# Designing a helical minibinder against FliT

Target, the flagellar protein FliT from Cerasibacillus (possibly a single domain): MQAVQVVYELTLDMLHLLQKRQHIERHDVIEQLTHFIEEREQVLRKLSPPYSQDELKIGQKIISLNKLIEQEMYALFTELKQDMKQTKRQRKSTHSYVNPYRSVQTNDGMFMDQKK

Starting binder, 93 residues: DEEEEEEIEEAIEELLEEIEEIIRENGISGSRALRRRYALAQAIVEDAEDDDDDDELSRDEKQLAYLMLLRIHRFIKFLIQEEEDEDEEEEEQ

Predicted structure:
Amino acid sequence: MQAVQVVYELTLDMLHLLQKRQHIERHDVIEQLTHFIEEREQVLRKLSPPYSQDELKIGQKIISLNKLIEQEMYALFTELKQDMKQTKRQRKSTHSYVNPYRSVQTNDGMFMDQKK
Amino acid sequence: DEEEEEEIEEAIEELLEEIEEIIRENGISGSRALRRRYALAQAIVEDAEDDDDDDELSRDEKQLAYLMLLRIHRFIKFLIQEEEDEDEEEEEQ
């Protein structure tokens, strides 16, 4: 089977891992993600242009899966960050200097929209 | 344990520098997607550097940040290739 199909299957496995992450210890999720990403990188090195029409079709599916994975990984990062803030920083910053990321923290319209 | 965290932090900083160099060389002014990804990479690094704690959560956070930066790095390279009117087979992970 072509390398692009292997990338697709690894990508799909990553997404399934992330979607089931609440049933898995967080450290184990991160370790498995690390393995999937490393394997994908090794396989990606075998891909080069020109690509066949079949490879292009599979590539479009990989792009769609990557968008979902990005959302799930960002949600996981936010969850881990919030757990750490509750433990270590109990007071929010009172400094009012300009910080692009701080200006949206009062409304969680992005990462809290990711319902699981 | 502390040595593993320092290695991860070094890898994070090195990867952010690569991302910044790519964006600088390719003129980020033309793409909202590139600017958003660069801002995300900076936010991830800042959050990872703000950890005072060396427990397991801090190590896991840094490892995850590294993985997210790897994906951003791959995606930025993909965006640059897409502007060259190229196919998108093995696009970003």
């Amino acid at each position: 089977m072509q390398a692009v199909q292997v990338v697709y299957e690894l990508t799909l496995d990553m997404l399934h891992l992330l979607q089931k992450r609440q049933h898995i210890e967080r450290h184990d999720v991160i370790e498995q993600l690390t393995h999937f990403i490393e394997e994908r990188e090794q396989v990606l090195r075998k891909l080069s242009p020109p690509y066949s029409q079949d490879e292009l079709k599979i590539g479009q599916k990989i792009i769609s899966l990557n968008k979902l994975i990005e959302q799930e990984m960002y949600a996981l990062f936010t969850e881990l960050k919030q757990d750490m803030k509750q433990t270590k920083r109990q007071r929010k910053s009172t400094h009012s200097y300009v910080n692009p990321y701080r200006s949206v923290q009062t409304n969680d319209g992005m990462f809290m929209d990711q319902k699981k | 344990d502390e040595e593993e965290e320092e290695e991860i932090e070094e890898a994070i900083e090195e990867l952010l520098e690569e991302i910044e160099e790519i964006i600088r060389e390719n003129g980020i002014s033309g793409s909202r997607a590139l600017r958003r990804r660069y801002a995300l990479a900076q936010a991830i690094v800042e959050d990872a550097e703000d950890d005072d704690d060396d427990d397991e959560l801090s190590r896991d956070e840094k490892q995850l940040a590294y993985l997210m930066l790897l994906r951003i790095h791959r995606f930025i390279k993909f965006l640059i290739q897409e502007e060259e009117d190229e196919d998108e087979e093995e696009e970003e992970q």

The site lay mostly on the target's helices. In the starting model, binder helix 3 set Leu64, Leu67 and Met68 against a hydrophobic surface that included target Leu33, Ile37, Met73, Leu76 and Phe77. Binder helix 2 added salt bridges to target Glu70 and Lys81.

All structures and outcomes here were computed, and none was tested experimentally. Each design was made from, and compared with, the best one so far, called the baseline.

## 1. D60Y

Within the binder, the D60Y change sharply decreased predicted affinity. Asp60, on helix 3, had hydrogen-bonded to target His27 and rested against Ile30. Tyrosine yielded no reliable model of the complex, perhaps because its ring was too bulky for this spot.

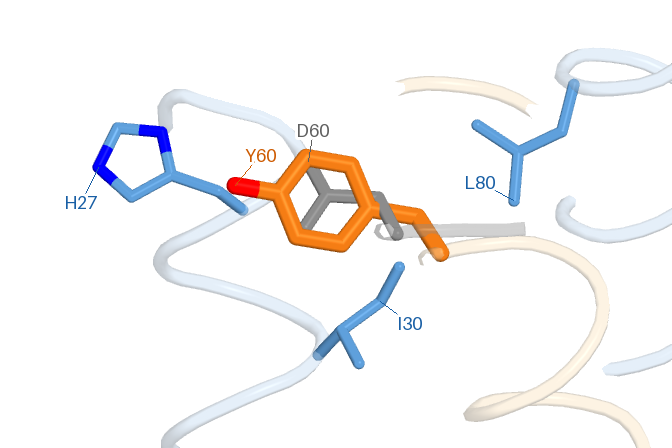
D60Y near target His27, Ile30 and Leu80, with the old side chain gray, the new one orange and target residues blue. The close-ups each come from a single predicted structure, whose polar contacts are dashed; a bond that most other predictions lack is treated as absent in the text.

## 2. D87S

D87S seemed not to matter for predicted binding. Binder Asp87 had touched target Tyr51, whereas serine found no lasting partner and the pose shifted. That contact appeared dispensable, and the baseline was unchanged.

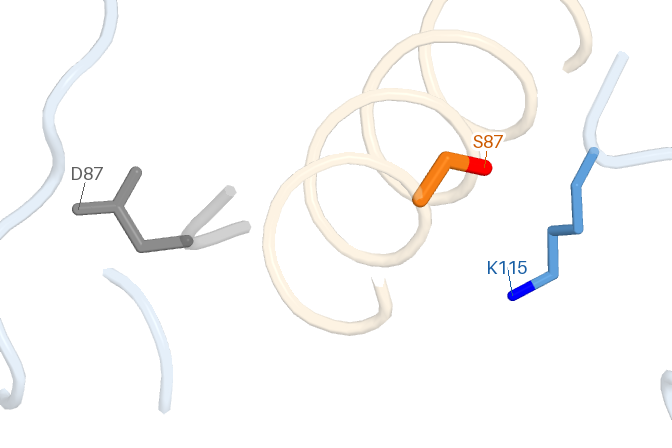
D87S with target Lys115, the old binder superimposed on the new pose.

## 3. D1S

The predicted effect of D1S on binding was favorable. Neither residue at the binder's N-terminus held any contact with the target. A salt bridge appeared between binder Asp53 and target Arg91, but the contacts offered no direct explanation. D1S entered the baseline.

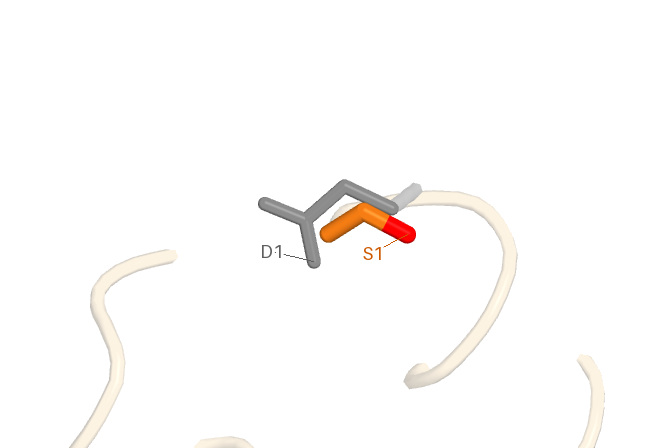
D1S, with no target residue close enough to draw.

## 4. D51G and D60E

Together, D51G and D60E lowered predicted affinity. In a binder loop, glycine gave up Asp51's salt bridge to target Lys88 and its contact with Met84. Binder Glu60 reached target Leu80 but lost the hydrogen bond to His27, and the pose moved. A more flexible loop or a charge beside hydrophobic residues could have been responsible.

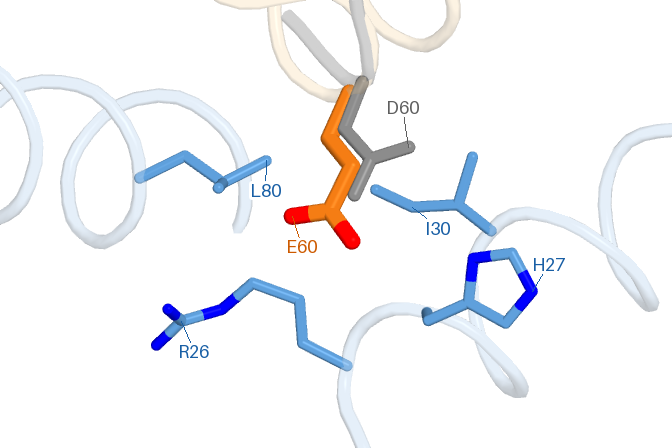
D60E near target Arg26, His27, Ile30 and Leu80.

## 5. R71N

R71N appeared to make little difference to modelled binding. Binder Arg71, on helix 3, had bonded to the backbone of target Asn66 and lain against Ile69 and Met73, close to the like-charged Arg40. In a shifted pose, asparagine hydrogen-bonded to target Arg40 and Asn66. Relief from repulsion may have offset the lost packing. The baseline kept arginine.

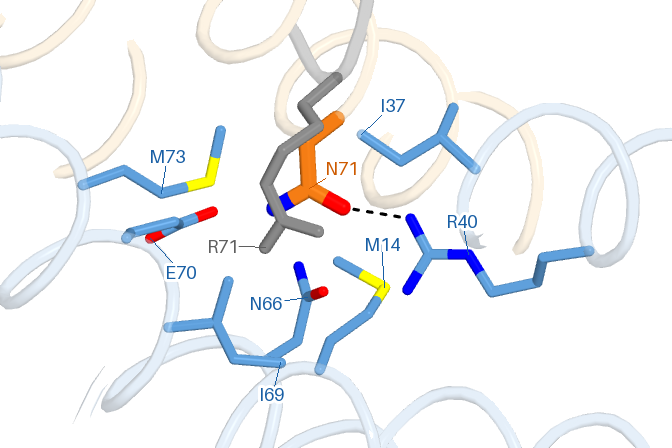
R71N among target residues including Arg40, Asn66, Ile69 and Met73.

## 6. R71Y and R74F

The computed effect of R71Y with R74F was strongly detrimental, leaving no dependable pose. On helix 3, binder Arg74 had formed a salt bridge with target Glu41 and leaned on Leu44. Two rigid rings may have fitted poorly in this partly polar region, though their effects could not be separated.

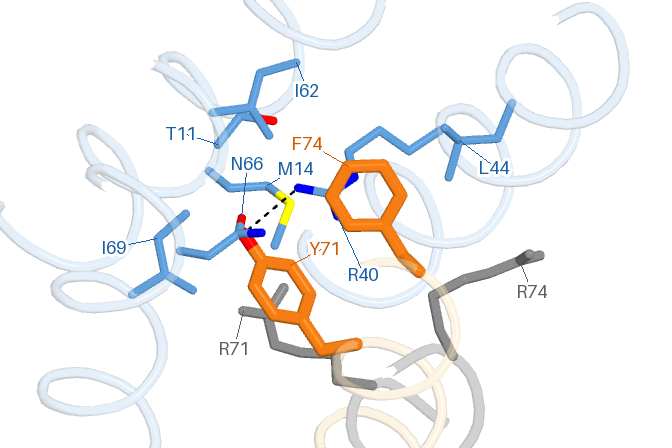
R71Y and R74F near target residues including Arg40, Leu44, Asn66 and Ile69.

## 7. L64I and E92Q

The L64I and E92Q changes greatly reduced predicted affinity, and the complex could not be placed with confidence. Binder Leu64 had nestled against target Leu76 and Phe77, while binder Glu92, near the C-terminus, had touched target Asn66. Isoleucine branches closer to the backbone and may have spoiled a snug fit, but it was not tested alone.

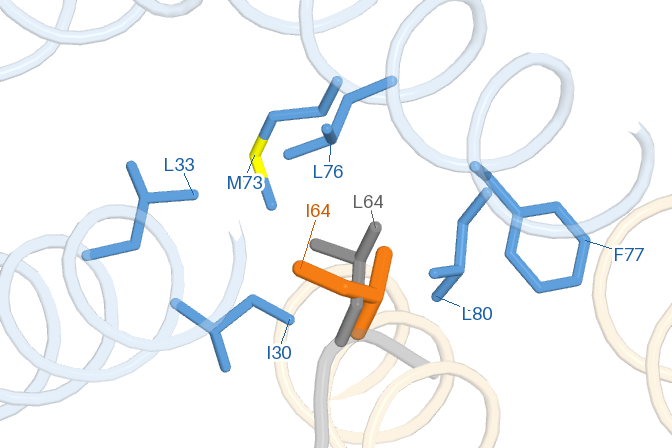
L64I among target residues including Met73, Leu76, Phe77 and Leu80.

## 8. R59N and R74S

R59N with R74S seemed to hurt predicted binding. The pair removed salt bridges from binder helix 3 to target Glu31 and Glu41, respectively. In the altered pose, binder Asn59 had no stable partner and Ser74 only grazed target Glu41 and Leu44. Both were probably too short to replace arginine.

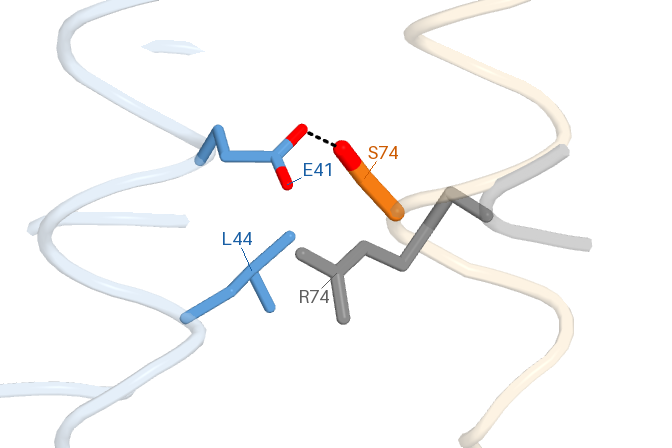
R74S beside target Glu41 and Leu44.

## 9. R59I and L67R

The effect of R59I and L67R on modelled binding was severely detrimental, with no credible pose. Isoleucine could not keep binder Arg59's salt bridge to target Glu31. Binder Leu67 had sat against target Leu33, Thr34 and Ile37, so burying a charge there was a plausible, though unisolated, cause.

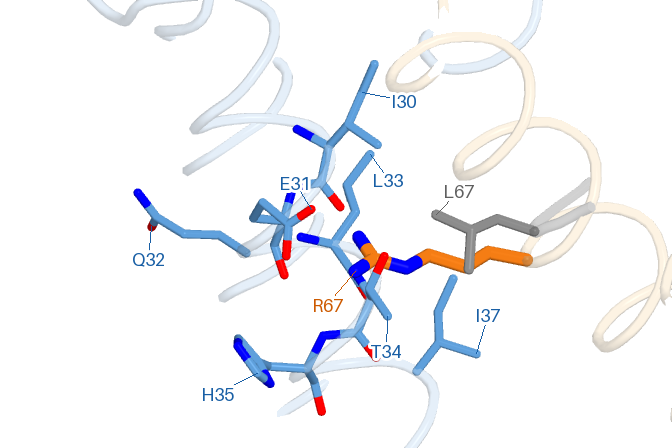
L67R near target residues including Leu33, Thr34 and Ile37, the variant superimposed on the earlier pose.

## 10. R74Y

Within the binder, R74Y cut predicted affinity steeply. Tyrosine still touched target Leu44, but the salt bridge to Glu41 disappeared and the pose shifted. This suggested that the position needed a polar link to that part of the target as well as packing.

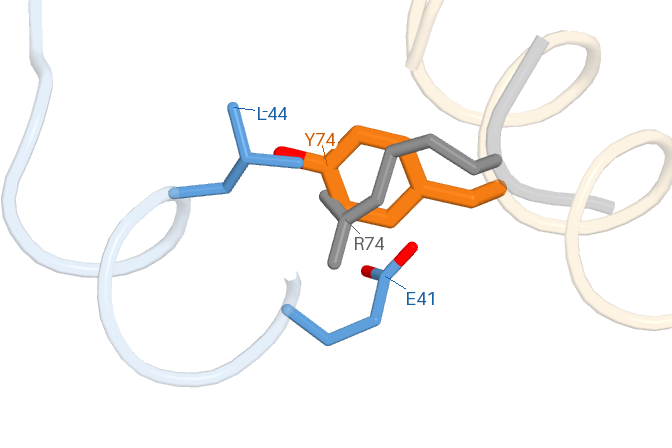
R74Y beside target Glu41 and Leu44.

## 11. S58A

S58A seemed to weaken computed binding. At the start of binder helix 3, serine and alanine alike only brushed target Met84. The pose moved, and binder Asp47 lost touch with target Phe77. Serine can cap the start of a helix, but the local contacts did not explain the result.

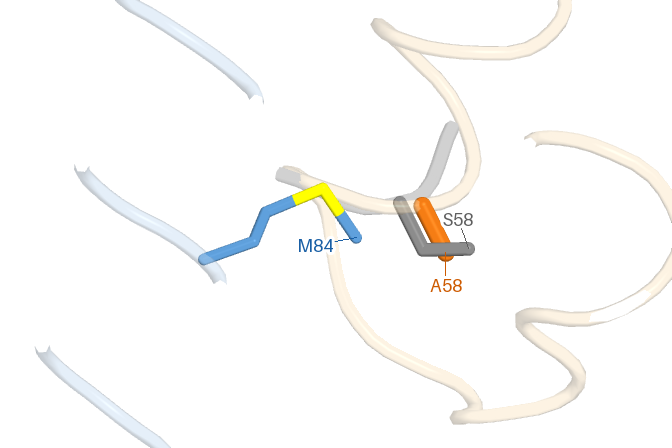
S58A beside target Met84.

## 12. D51V and R74Q

The predicted effect of D51V with R74Q was favorable. Binder Val51 dropped the contacts with target Met84 and Lys88. In a shifted pose, binder Gln74 hydrogen-bonded to target Arg40, Glu41 and the backbone of Ile37, while still touching Leu44. An amide both donates and accepts hydrogen bonds, which may suit neighbors of opposite charge. Neither substitution could be credited alone, and both joined the baseline.

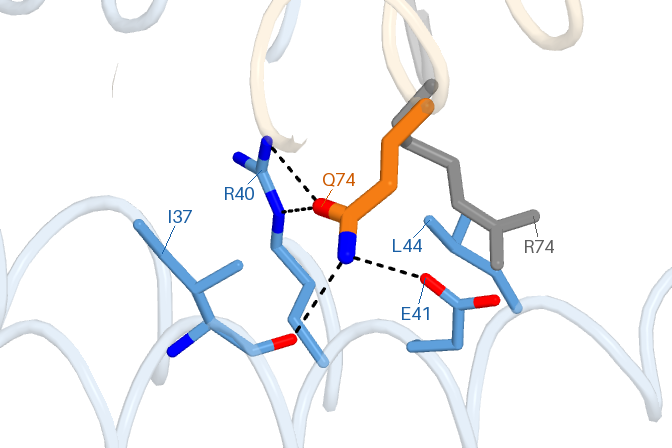
R74Q with target Ile37, Arg40, Glu41 and Leu44, the old binder superimposed on the new pose.

## 13. E61D and Q81V

The E61D and Q81V changes decreased predicted affinity. Binder Glu61 had spanned target Leu80, Lys81 and Met84, bonding to the Lys81 backbone, whereas aspartate reached only Leu80. Binder Val81 kept glutamine's contact with target Tyr51 but lost Pro49. Shorter side chains at both ends of helix 3 probably covered too little surface.

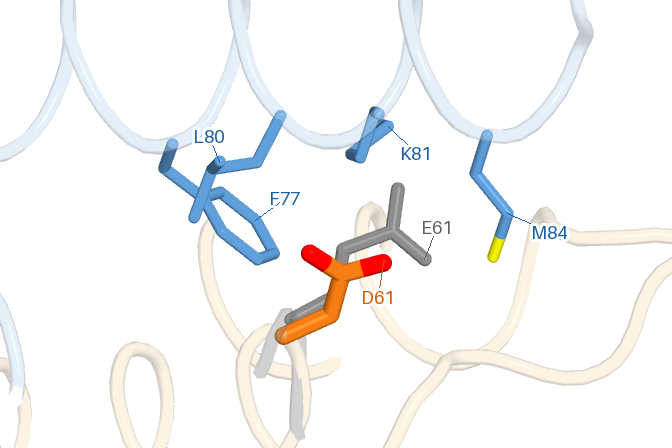
E61D near target Phe77, Leu80, Lys81 and Met84.

## 14. E6Q and D47N

E6Q with D47N appeared to hurt modelled binding badly. Binder position 6 was away from the interface. On helix 2, binder Asn47 kept aspartate's contacts with target Phe77 and Lys81 but lost its hydrogen bond to Tyr74. The negative charge may have mattered beside that lysine, although E6Q could have contributed.

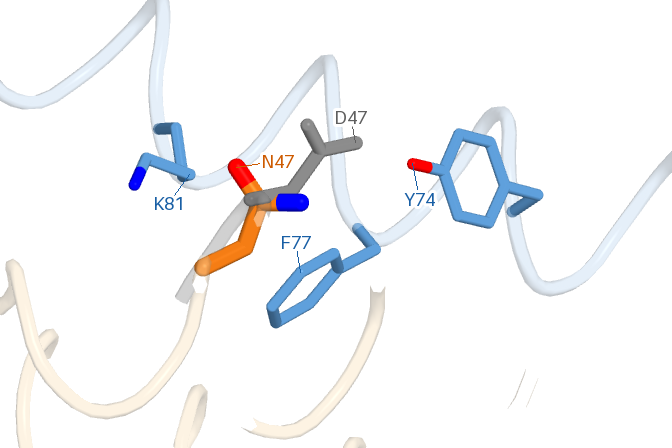
D47N near target Tyr74, Phe77 and Lys81.

## 15. D60Q and E61L

The computed effect of D60Q and E61L on binding was favorable. Binder Gln60 traded target His27 for Arg26 and Leu80, retaining Ile30. Binder Leu61 gave up target Lys81 and packed against Phe77, Leu80 and Met84. Replacing two acids with uncharged residues plausibly suited this hydrophobic patch, though their shares were unknown. Both were carried forward.

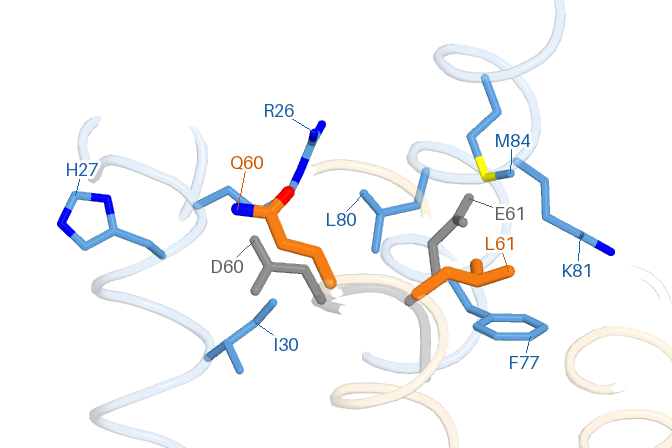
D60Q and E61L among target residues including Arg26, Ile30, Phe77, Leu80 and Met84.

## 16. R71N and D85E

Within the binder, R71N and D85E reduced predicted affinity. Position 85 stayed clear of the target. Binder Asn71 again bonded to target Arg40 and Asn66, but this time it cost a salt bridge to Glu70 that Arg71 had lacked in the baseline of design 5. Binder Phe75 also left target Ile63 and Lys67.

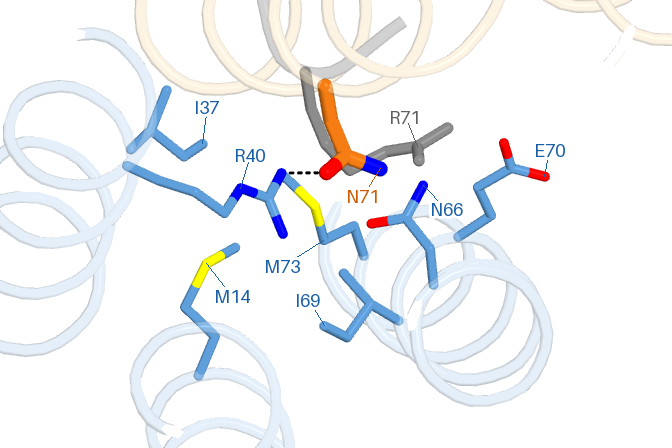
R71N with target neighbors including Arg40, Asn66, Glu70 and Met73.

## 17. R71N and D87Q

R71N with D87Q seemed to impair predicted binding. Neither residue at binder position 87 engaged the target. The losses around binder positions 71 and 75 recurred, and binder Phe78 left target Ile62. The repetition pointed to R71N, without isolating it, and suggested that its effect depended on the surrounding interface.

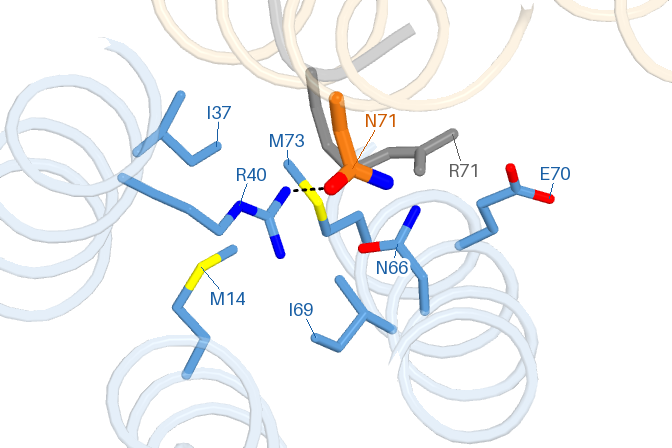
R71N near target Arg40, Asn66, Glu70 and Met73.

## 18. A65R

The predicted effect of A65R was strongly detrimental. Binder Ala65, on helix 3, had only skimmed target Phe77. Arginine pressed against that ring, while binder Gln60 lost contact with target Leu80. A long, charged side chain may have crowded the hydrophobic patch.

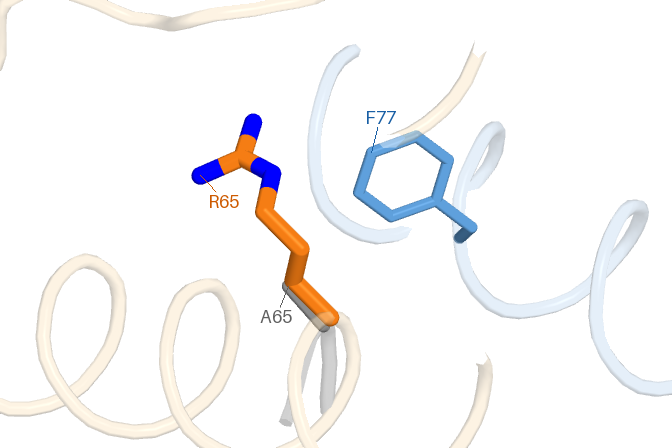
A65R beside target Phe77.

## The resulting binder

Design 15 was the best overall, combining D1S, D51V, D60Q, E61L and R74Q. Its interface was modelled with confidence, and its predicted binding was far better than that of the starting design.

Final sequence: SEEEEEEIEEAIEELLEEIEEIIRENGISGSRALRRRYALAQAIVEDAEDVDDDDELSRQLKQLAYLMLLRIHQFIKFLIQEEEDEDEEEEEQ

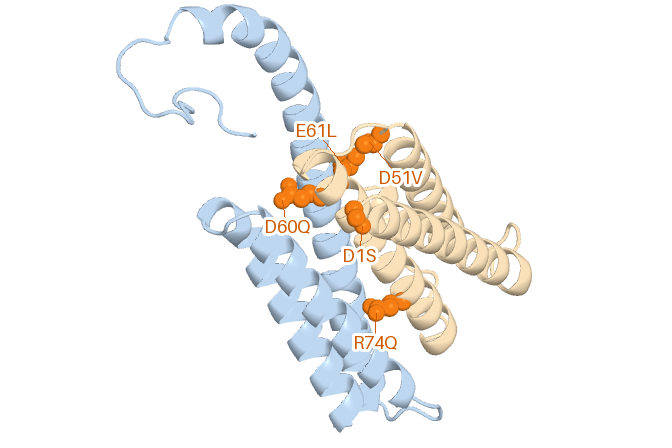
The final complex, with the target pale blue, the binder pale orange and side chains that differ from the start as orange spheres.

## What the target wants from a binder

The predictions favored an interface carried by binder helix 3. Leu61, Leu64, Leu67 and Met68 covered the hydrophobic surface running from target Ile30 and Ile37 to Phe77 and Met84. Farther along, binder Phe75 and Phe78 packed around target Ile63, although neither was varied.

Around this core, the preferred binder had uncharged glutamine at 60, a small residue at 65, and glutamine at 74 to link target Arg40 and Glu41. It retained Arg71 opposite target Glu70, Asp47 beside target Lys81, and Ser58. Several of these preferences came from paired substitutions and remain tentative.

The models argued against aromatic rings at binder positions 60 and 74, and against arginine at 65. Less directly, they disfavored a charge at 67, isoleucine at 64, and short side chains at 61 and 74.